Researcher: An exposed phenylalanine on a strand marks this site on the GerMN domain-containing protein of Acetomicrobium flavidum.

The target is: MSTQVESTQVVPVSNMRYINEVKVFLPEGGSLSVAGYKLVPGVMEENISATLEQWISLMASKGLVDGNSRVLHVFRNGEMLYLDMNASFYSSLQKLDKDRASLFMTALLRTVIENFDPIKEVKFLTEGKDATMTTPVDLTVSWRLAPKS

The starting minibinder is: MTKREIILEILEELAKIGSKSAQKYLEENKESIAEFMAENSDKYGLKDKNGNFLSLSEIIIKFIEGESQ

The two are predicted to dock like this:
Amino acid sequence: MSTQVESTQVVPVSNMRYINEVKVFLPEGGSLSVAGYKLVPGVMEENISATLEQWISLMASKGLVDGNSRVLHVFRNGEMLYLDMNASFYSSLQKLDKDRASLFMTALLRTVIENFDPIKEVKFLTEGKDATMTTPVDLTVSWRLAPKS
Amino acid sequence: MTKREIILEILEELAKIGSKSAQKYLEENKESIAEFMAENSDKYGLKDKNGNFLSLSEIIIKFIEGESQ
Repeated sequence: MSTQVESTQVVPVSNMRYINEVKVFLPEGGSLSVAGYKLVPGVMEENISATLEQWISLMASKGLVDGNSRVLHVFRNGEMLYLDMNASFYSSLQKLDKDRASLFMTALLRTVIENFDPIKEVKFLTEGKDATMTTPVDLTVSWRLAPKS
Repeated sequence: MTKREIILEILEELAKIGSKSAQKYLEENKESIAEFMAENSDKYGLKDKNGNFLSLSEIIIKFIEGESQ
């Protein structure tokens, strides 16, 4: 009989259910590449903001957004995410042709939706107000990923 | 105390438990949000249909959507 408590068998204090790595999706040629990013766990809206700031940093290093692009605010209501970006972000998107803009949007949506259950839909804000861009992609409507077959 | 001033106090209390984004947005738009809620108090309350206070994020969303219409 051991008088030592075998406390080394207890589960570590950190709960294995929190997010500690997320997938960041980036345009690469005509498709998407995936990179990992390790989060410091926090509340979901803060985790999303940090993930998107990393995504923006990587996009900027590829010349796909202006380096002044920023996430301003993130709000979640159920399955809907309200994503507020600065004008520099949208100016960068506006310069893309339709195919590149669609890939850009897919990369962004996968980075949000695939990492942050239960989010399924994103609505865009510009500088704290509803987005008004209609080309090359229509940001006046919310966005979902296409359903799988 | 005016309706707007009461709303401001409630918003500041809700901010204590709000997200950083919600707190930041409130700091930037406090007067406008309070004025909007005061002017539209017959349409936009501070409580949901179950009688619970809305979160600060939910109030901000109502403000953004109401301003854009």

How do they meet?

Modeller: Every structure and outcome here is a prediction, with no affinity measurement behind it. The binder's second and third helices cover that phenylalanine, target Phe75, using Ser21, Tyr25, Ser57, Ile60 and Ile61. Each trial edits the parent sequence, meaning the best binder so far, and only improvements carry forward.

Researcher: Does Ala22→Ser weaken or strengthen the grip?

Modeller: Neither, the predicted grip is essentially unchanged. Both small side chains graze target Phe75 from the second helix. Binder Ser19 loses its hydrogen bond to target Glu45, at no apparent cost.

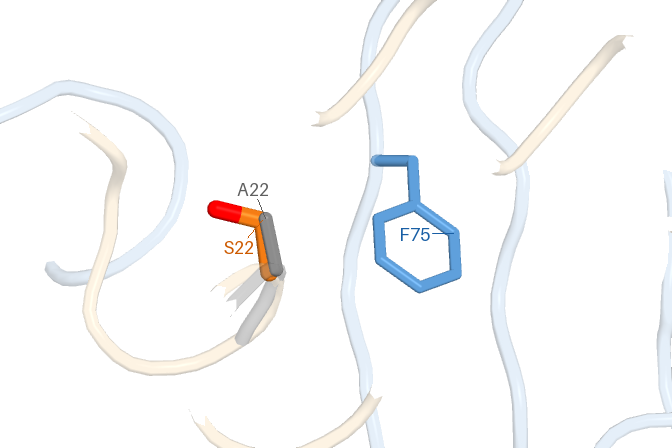
Ala22→Ser beside target Phe75, with the old side chain gray, the new one orange and target residues blue. Here and below, any dashes link polar atoms that lie close in one sampled model; the text counts only contacts that most of the models share.

Researcher: How does Ser57→Gln/Ile64→Met change binding?

Modeller: It sharply erodes predicted binding. In the parent's third helix, Ser57 rests against target Phe75 and Ile64 against target Leu125. The variant has no reliable placement; either longer side chain might fit poorly.

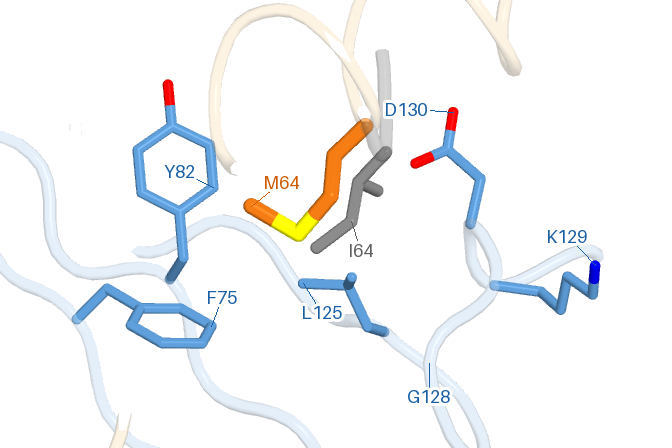
Ile64→Met near target Phe75, Tyr82 and Leu125.

Researcher: Would you expect Ala22→Ile/Glu28→Gln/Ile60→Leu/Glu65→Pro to loosen the hold?

Modeller: Yes, the modelled hold loosens greatly, leaving the new contacts uncertain. Previously, Glu28 and Glu65 hydrogen-bond to target His73 and Tyr82 respectively, while Ala22 and Ile60 border target Phe75. Proline could disrupt the third helix, but its effect isn't isolated.

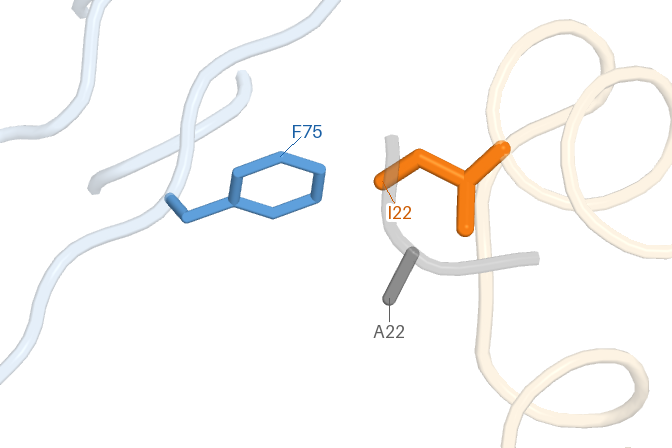
Ala22→Ile overlaid on the parent's pose beside target Phe75.

Researcher: Is the binder worse after Lys20→Asn/Ile64→Phe?

Modeller: Yes, it is predicted to bind far worse. The parent's Lys20 lies against target Glu46, and Ile64 against target Leu125. No convincing arrangement emerges, perhaps because asparagine removes a favorable charge or the rigid ring crowds the leucine.

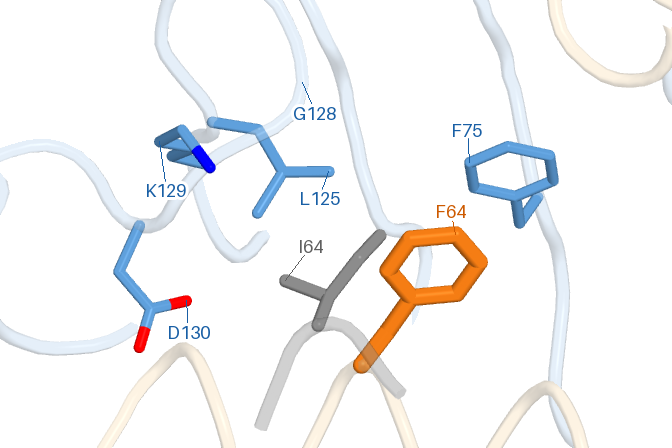
Ile64→Phe overlaid on the parent's pose near target Phe75 and Leu125.

Researcher: What is the expected outcome of Tyr25→Leu?

Modeller: Likely severely impaired. Tyr25, on the second helix, touches target His73, Phe75 and Gly128, and hydrogen-bonds to that glycine's backbone. The variant's position is unresolved, but leucine probably lacks the reach and flat face to cover this patch.

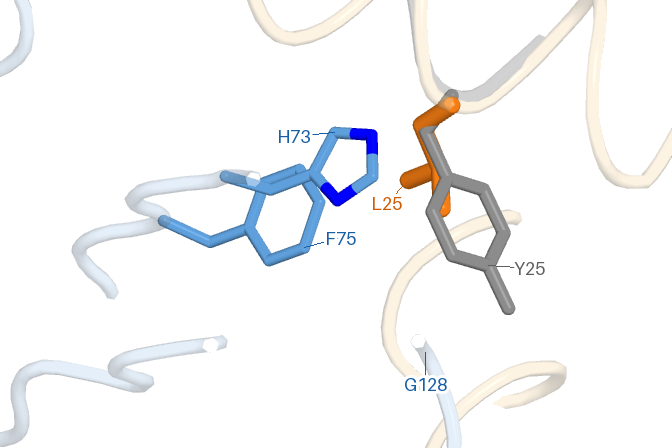
Tyr25→Leu overlaid on the parent's pose near target His73, Phe75 and Gly128.

Researcher: Summarise the consequence of Ile60→Tyr.

Modeller: Greatly reduced binding is predicted, with no dependable docking. Ile60 sits against target Phe75, where there may be no room for a bulky ring tipped with a hydroxyl.

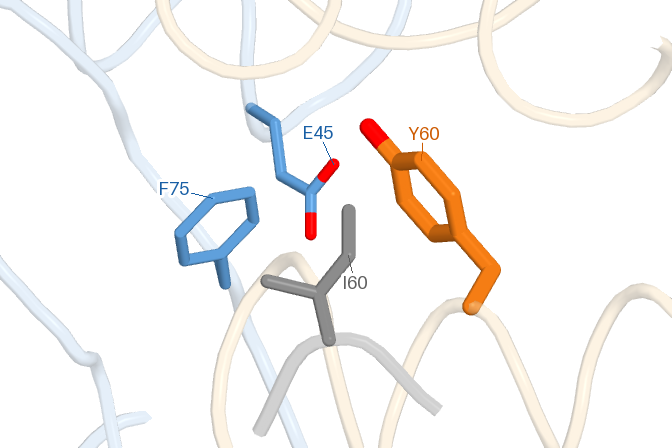
Ile60→Tyr overlaid on the parent's pose near target Glu45 and Phe75.

Researcher: Does Glu28→Lys/Glu58→Gln weaken or strengthen the grip?

Modeller: It strengthens the predicted grip, and both edits enter the parent sequence. On the third helix, Glu58 only brushes target Asn77, whereas Gln58 nestles against it and forms a hydrogen bond. Lys28 gives up the bond to target His73, and binder Ser68 stops leaning on target Asp130. Pairing two amides plausibly helps, though neither edit is tested alone.

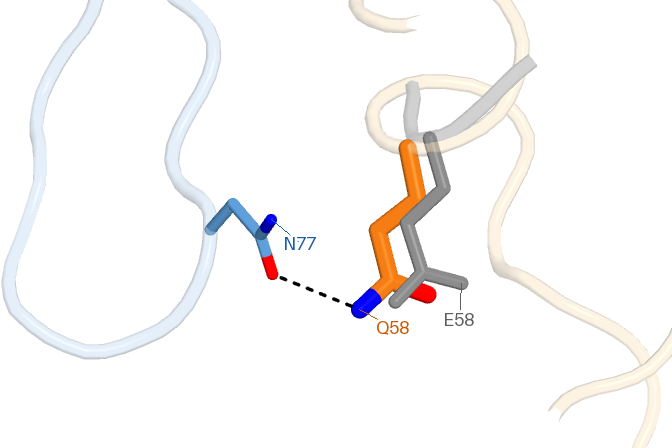
Glu58→Gln beside target Asn77.

Researcher: Explain briefly how Leu26→Trp/Met37→Tyr/Gln58→Glu/Lys62→Ile changes binding.

Modeller: It erodes computed binding. Restoring Glu58 removes the bond to target Asn77, and binder Ser21 loses its packing with target His73 and Phe75. The other edited positions make no lasting target contact before or after. This fits a useful role for Gln58 without proving one.

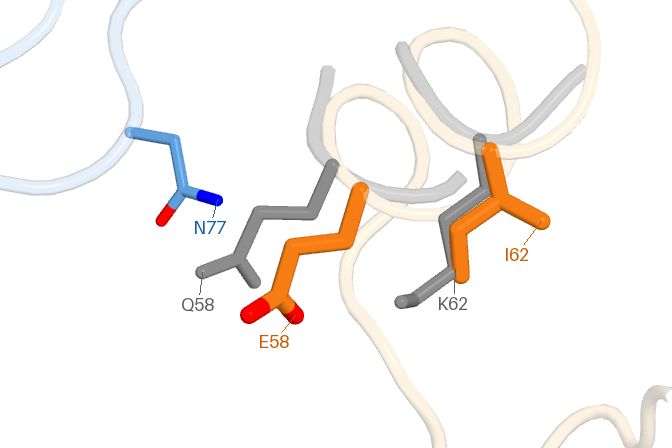
Gln58→Glu/Lys62→Ile with target Asn77.

Researcher: Would you expect Tyr25→Leu/Ile60→Met to loosen the hold?

Modeller: Yes, the expected hold is far looser. Both original residues contact target Phe75, and the variant cannot be placed with confidence. Leu25 is already damaging alone, so this says little about methionine.

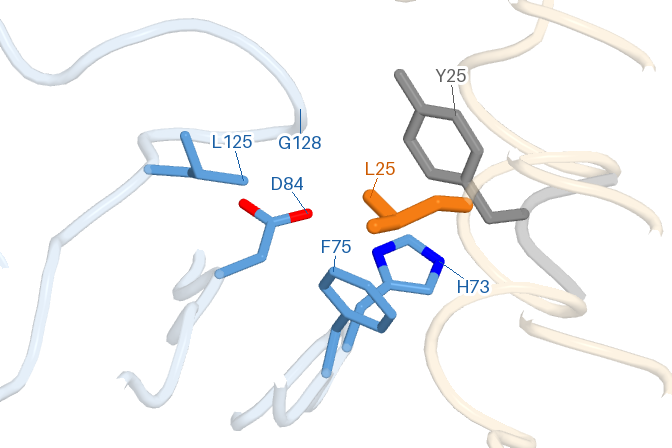
Tyr25→Leu near target His73, Phe75 and Gly128.

Researcher: Is Ile60→Arg/Glu65→Trp worse than the parent sequence?

Modeller: Yes, it is modelled as far worse, with no trustworthy geometry. Arginine would put charge where Ile60 meets the nonpolar ring of target Phe75, while tryptophan removes the carboxylate that bonds to target Tyr82. Either could be responsible.

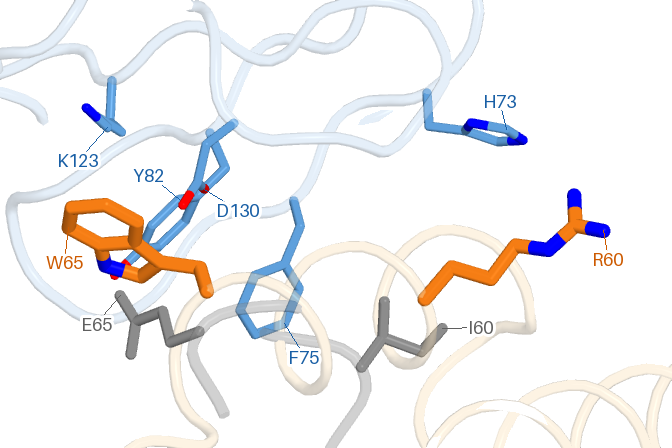
Ile60→Arg/Glu65→Trp near target Phe75, Tyr82 and Lys123.

Researcher: Report the expected outcome of Ala22→Leu.

Modeller: Likely heavily impaired. Leucine presses against target Phe75, which alanine only skims, but binder Ser19 loses contact with target Glu45, and binder Ser21 with target His73. Although binder Ser68 regains packing with target Asp130, the extra bulk seems to wedge its neighbors away.

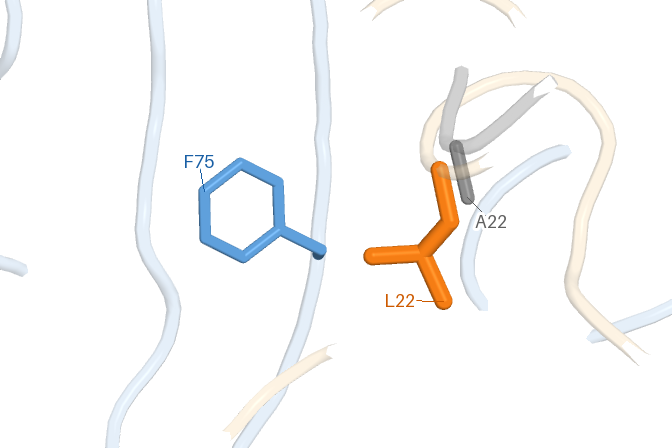
Ala22→Leu beside target Phe75.

Researcher: What is the binding consequence of Ile64→Arg/Glu65→Asn?

Modeller: Much reduced binding is computed, and the new contacts are unclear. Arginine replaces a hydrophobic partner for target Leu125 with a charged one, and asparagine may be too short to reach target Tyr82 as Glu65 does.

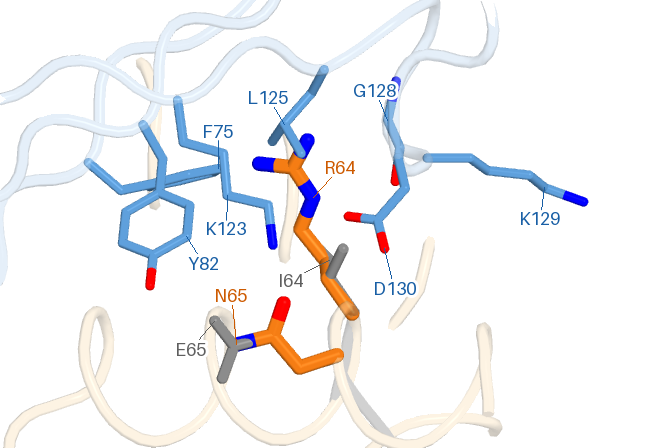
Ile64→Arg/Glu65→Asn overlaid on the parent's pose near target Tyr82 and Leu125.

Researcher: Does Lys20→Ile/Lys24→Gln/Tyr25→Phe/Ile64→Gln weaken or strengthen the grip?

Modeller: It weakens the predicted grip drastically. In the parent, Lys20 engages target Glu46, Lys24 bonds to the backbone of target Leu72, Tyr25 to that of target Gly128, and Ile64 meets target Leu125. A polar residue at 64 is one suspect, but without a credible complex or separate edits, the cause stays open.

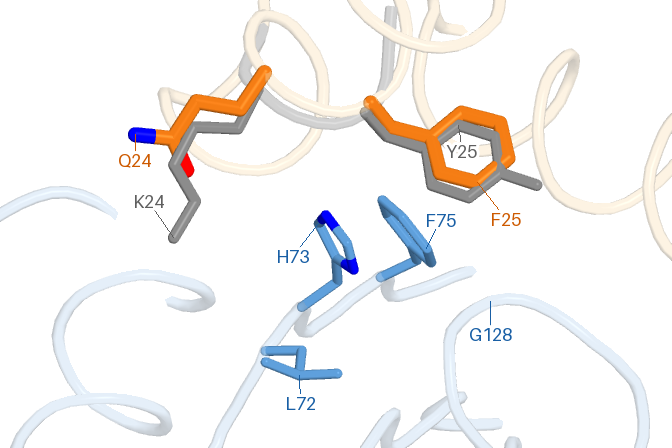
Lys24→Gln/Tyr25→Phe overlaid on the parent's pose near target Leu72, His73, Phe75 and Gly128.

Researcher: How does Ser19→Thr change binding?

Modeller: It boosts predicted binding greatly and joins the parent sequence. This loop residue still lies against target Glu45 but no longer hydrogen-bonds to it. Binder Ser57 also loses a bond to that glutamate, and Gln58 its packing with target Asn77. The contacts don't explain the gain; threonine's branched side chain might steady the loop.

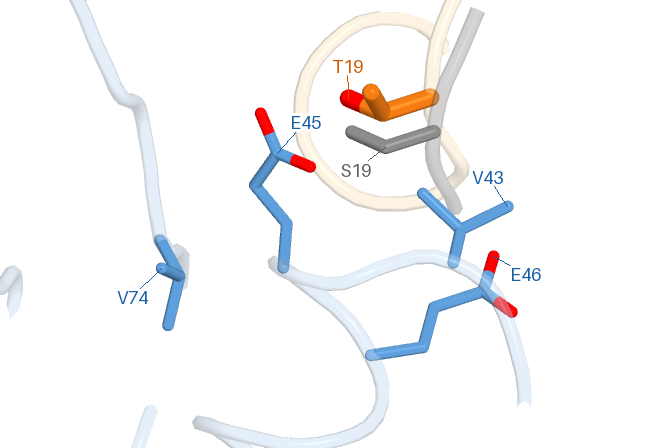
Ser19→Thr among target Val43, Glu45, Glu46 and Val74.

Researcher: Would Tyr25→Phe/Glu35→Lys loosen the hold?

Modeller: No, the modelled hold is about the same, so neither edit is kept. Phe25 retains contact with target His73 and Phe75 while losing target Gly128, and position 35 stays off the interface. Set beside the leucine result, this suggests the ring matters more than its hydroxyl.

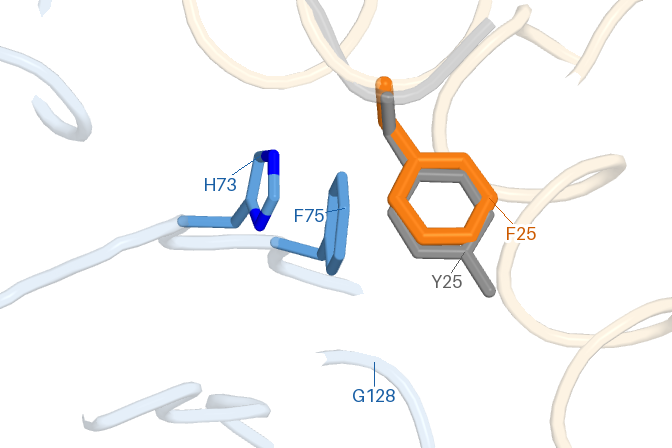
Tyr25→Phe near target His73, Phe75 and Gly128.

Researcher: Is the binder worse after Lys24→Glu/Tyr25→Phe/Phe53→Tyr/Lys62→Ile?

Modeller: No, it is predicted to bind better, and this becomes the parent sequence. Glu24 only grazes target Leu72 and His73, giving up lysine's bond and packing, while Phe25 keeps the ring contacts. Positions 53 and 62 have no persistent target contact either way. Elsewhere, binder Glu67 gains a salt bridge with target Lys129, which may account for the gain, though no single edit can be credited.

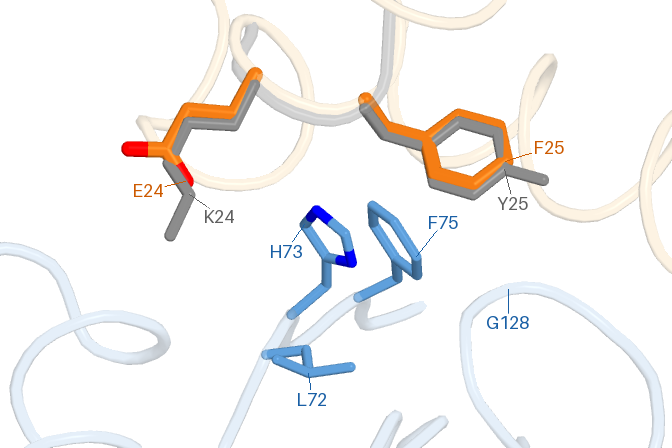
Lys24→Glu/Tyr25→Phe near target Leu72, His73, Phe75 and Gly128.

Researcher: What outcome is expected for Glu24→Thr/Glu67→Tyr?

Modeller: Likely impaired relative to the parent sequence. Thr24 gains a hydrogen bond to target His73, but neutral Tyr67 forfeits the salt bridge with target Lys129. The charge pair may be worth more than the new bond.

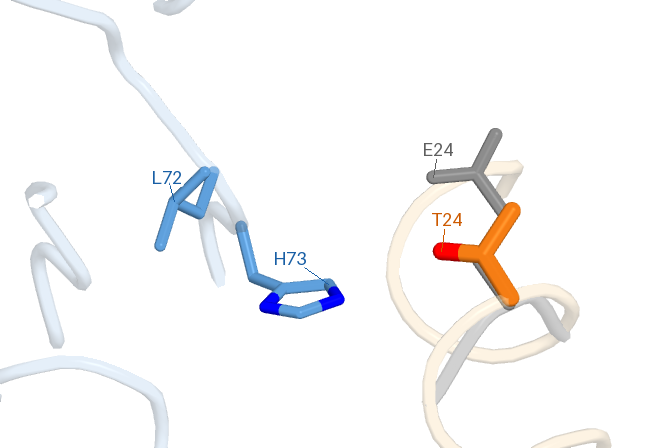
Glu24→Thr beside target Leu72 and His73.

Researcher: Which design is best overall?

Modeller: The one carrying Ser19→Thr/Lys24→Glu/Tyr25→Phe/Glu28→Lys/Phe53→Tyr/Glu58→Gln/Lys62→Ile. It has a confidently modelled interface and is predicted to bind far better than the start.

Its sequence is: MTKREIILEILEELAKIGTKSAQEFLEKNKESIAEFMAENSDKYGLKDKNGNYLSLSQIIIIFIEGESQ

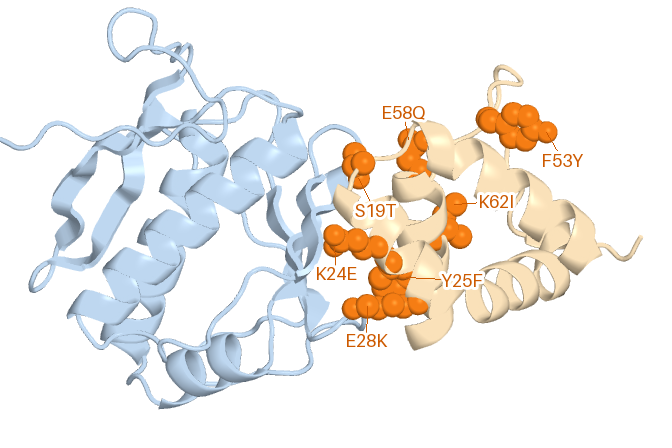
The final complex, with the target pale blue, the binder pale orange and side chains that differ from the start as orange spheres.

Researcher: What does this target want from a binder?

Modeller: The predictions favor a closely fitted hydrophobic cover for target Phe75 and Leu125: an aromatic ring at binder position 25, isoleucines at 60 and 64, and a small residue at 22. Binder Ser21 and Ile61 also contact that central ring, though neither is varied.

Around the rim, they favor threonine at 19 beside target Glu45, and designs that pair binder Lys20, Gln58, Glu65 and Glu67 with target Glu46, Asn77, Tyr82 and Lys129 respectively.

They argue against leucine at 22 or 25 and tyrosine at 60. Every replacement of binder Lys20, Ile64 or Glu65 also fares badly, although always alongside other edits, so that caution is less certain.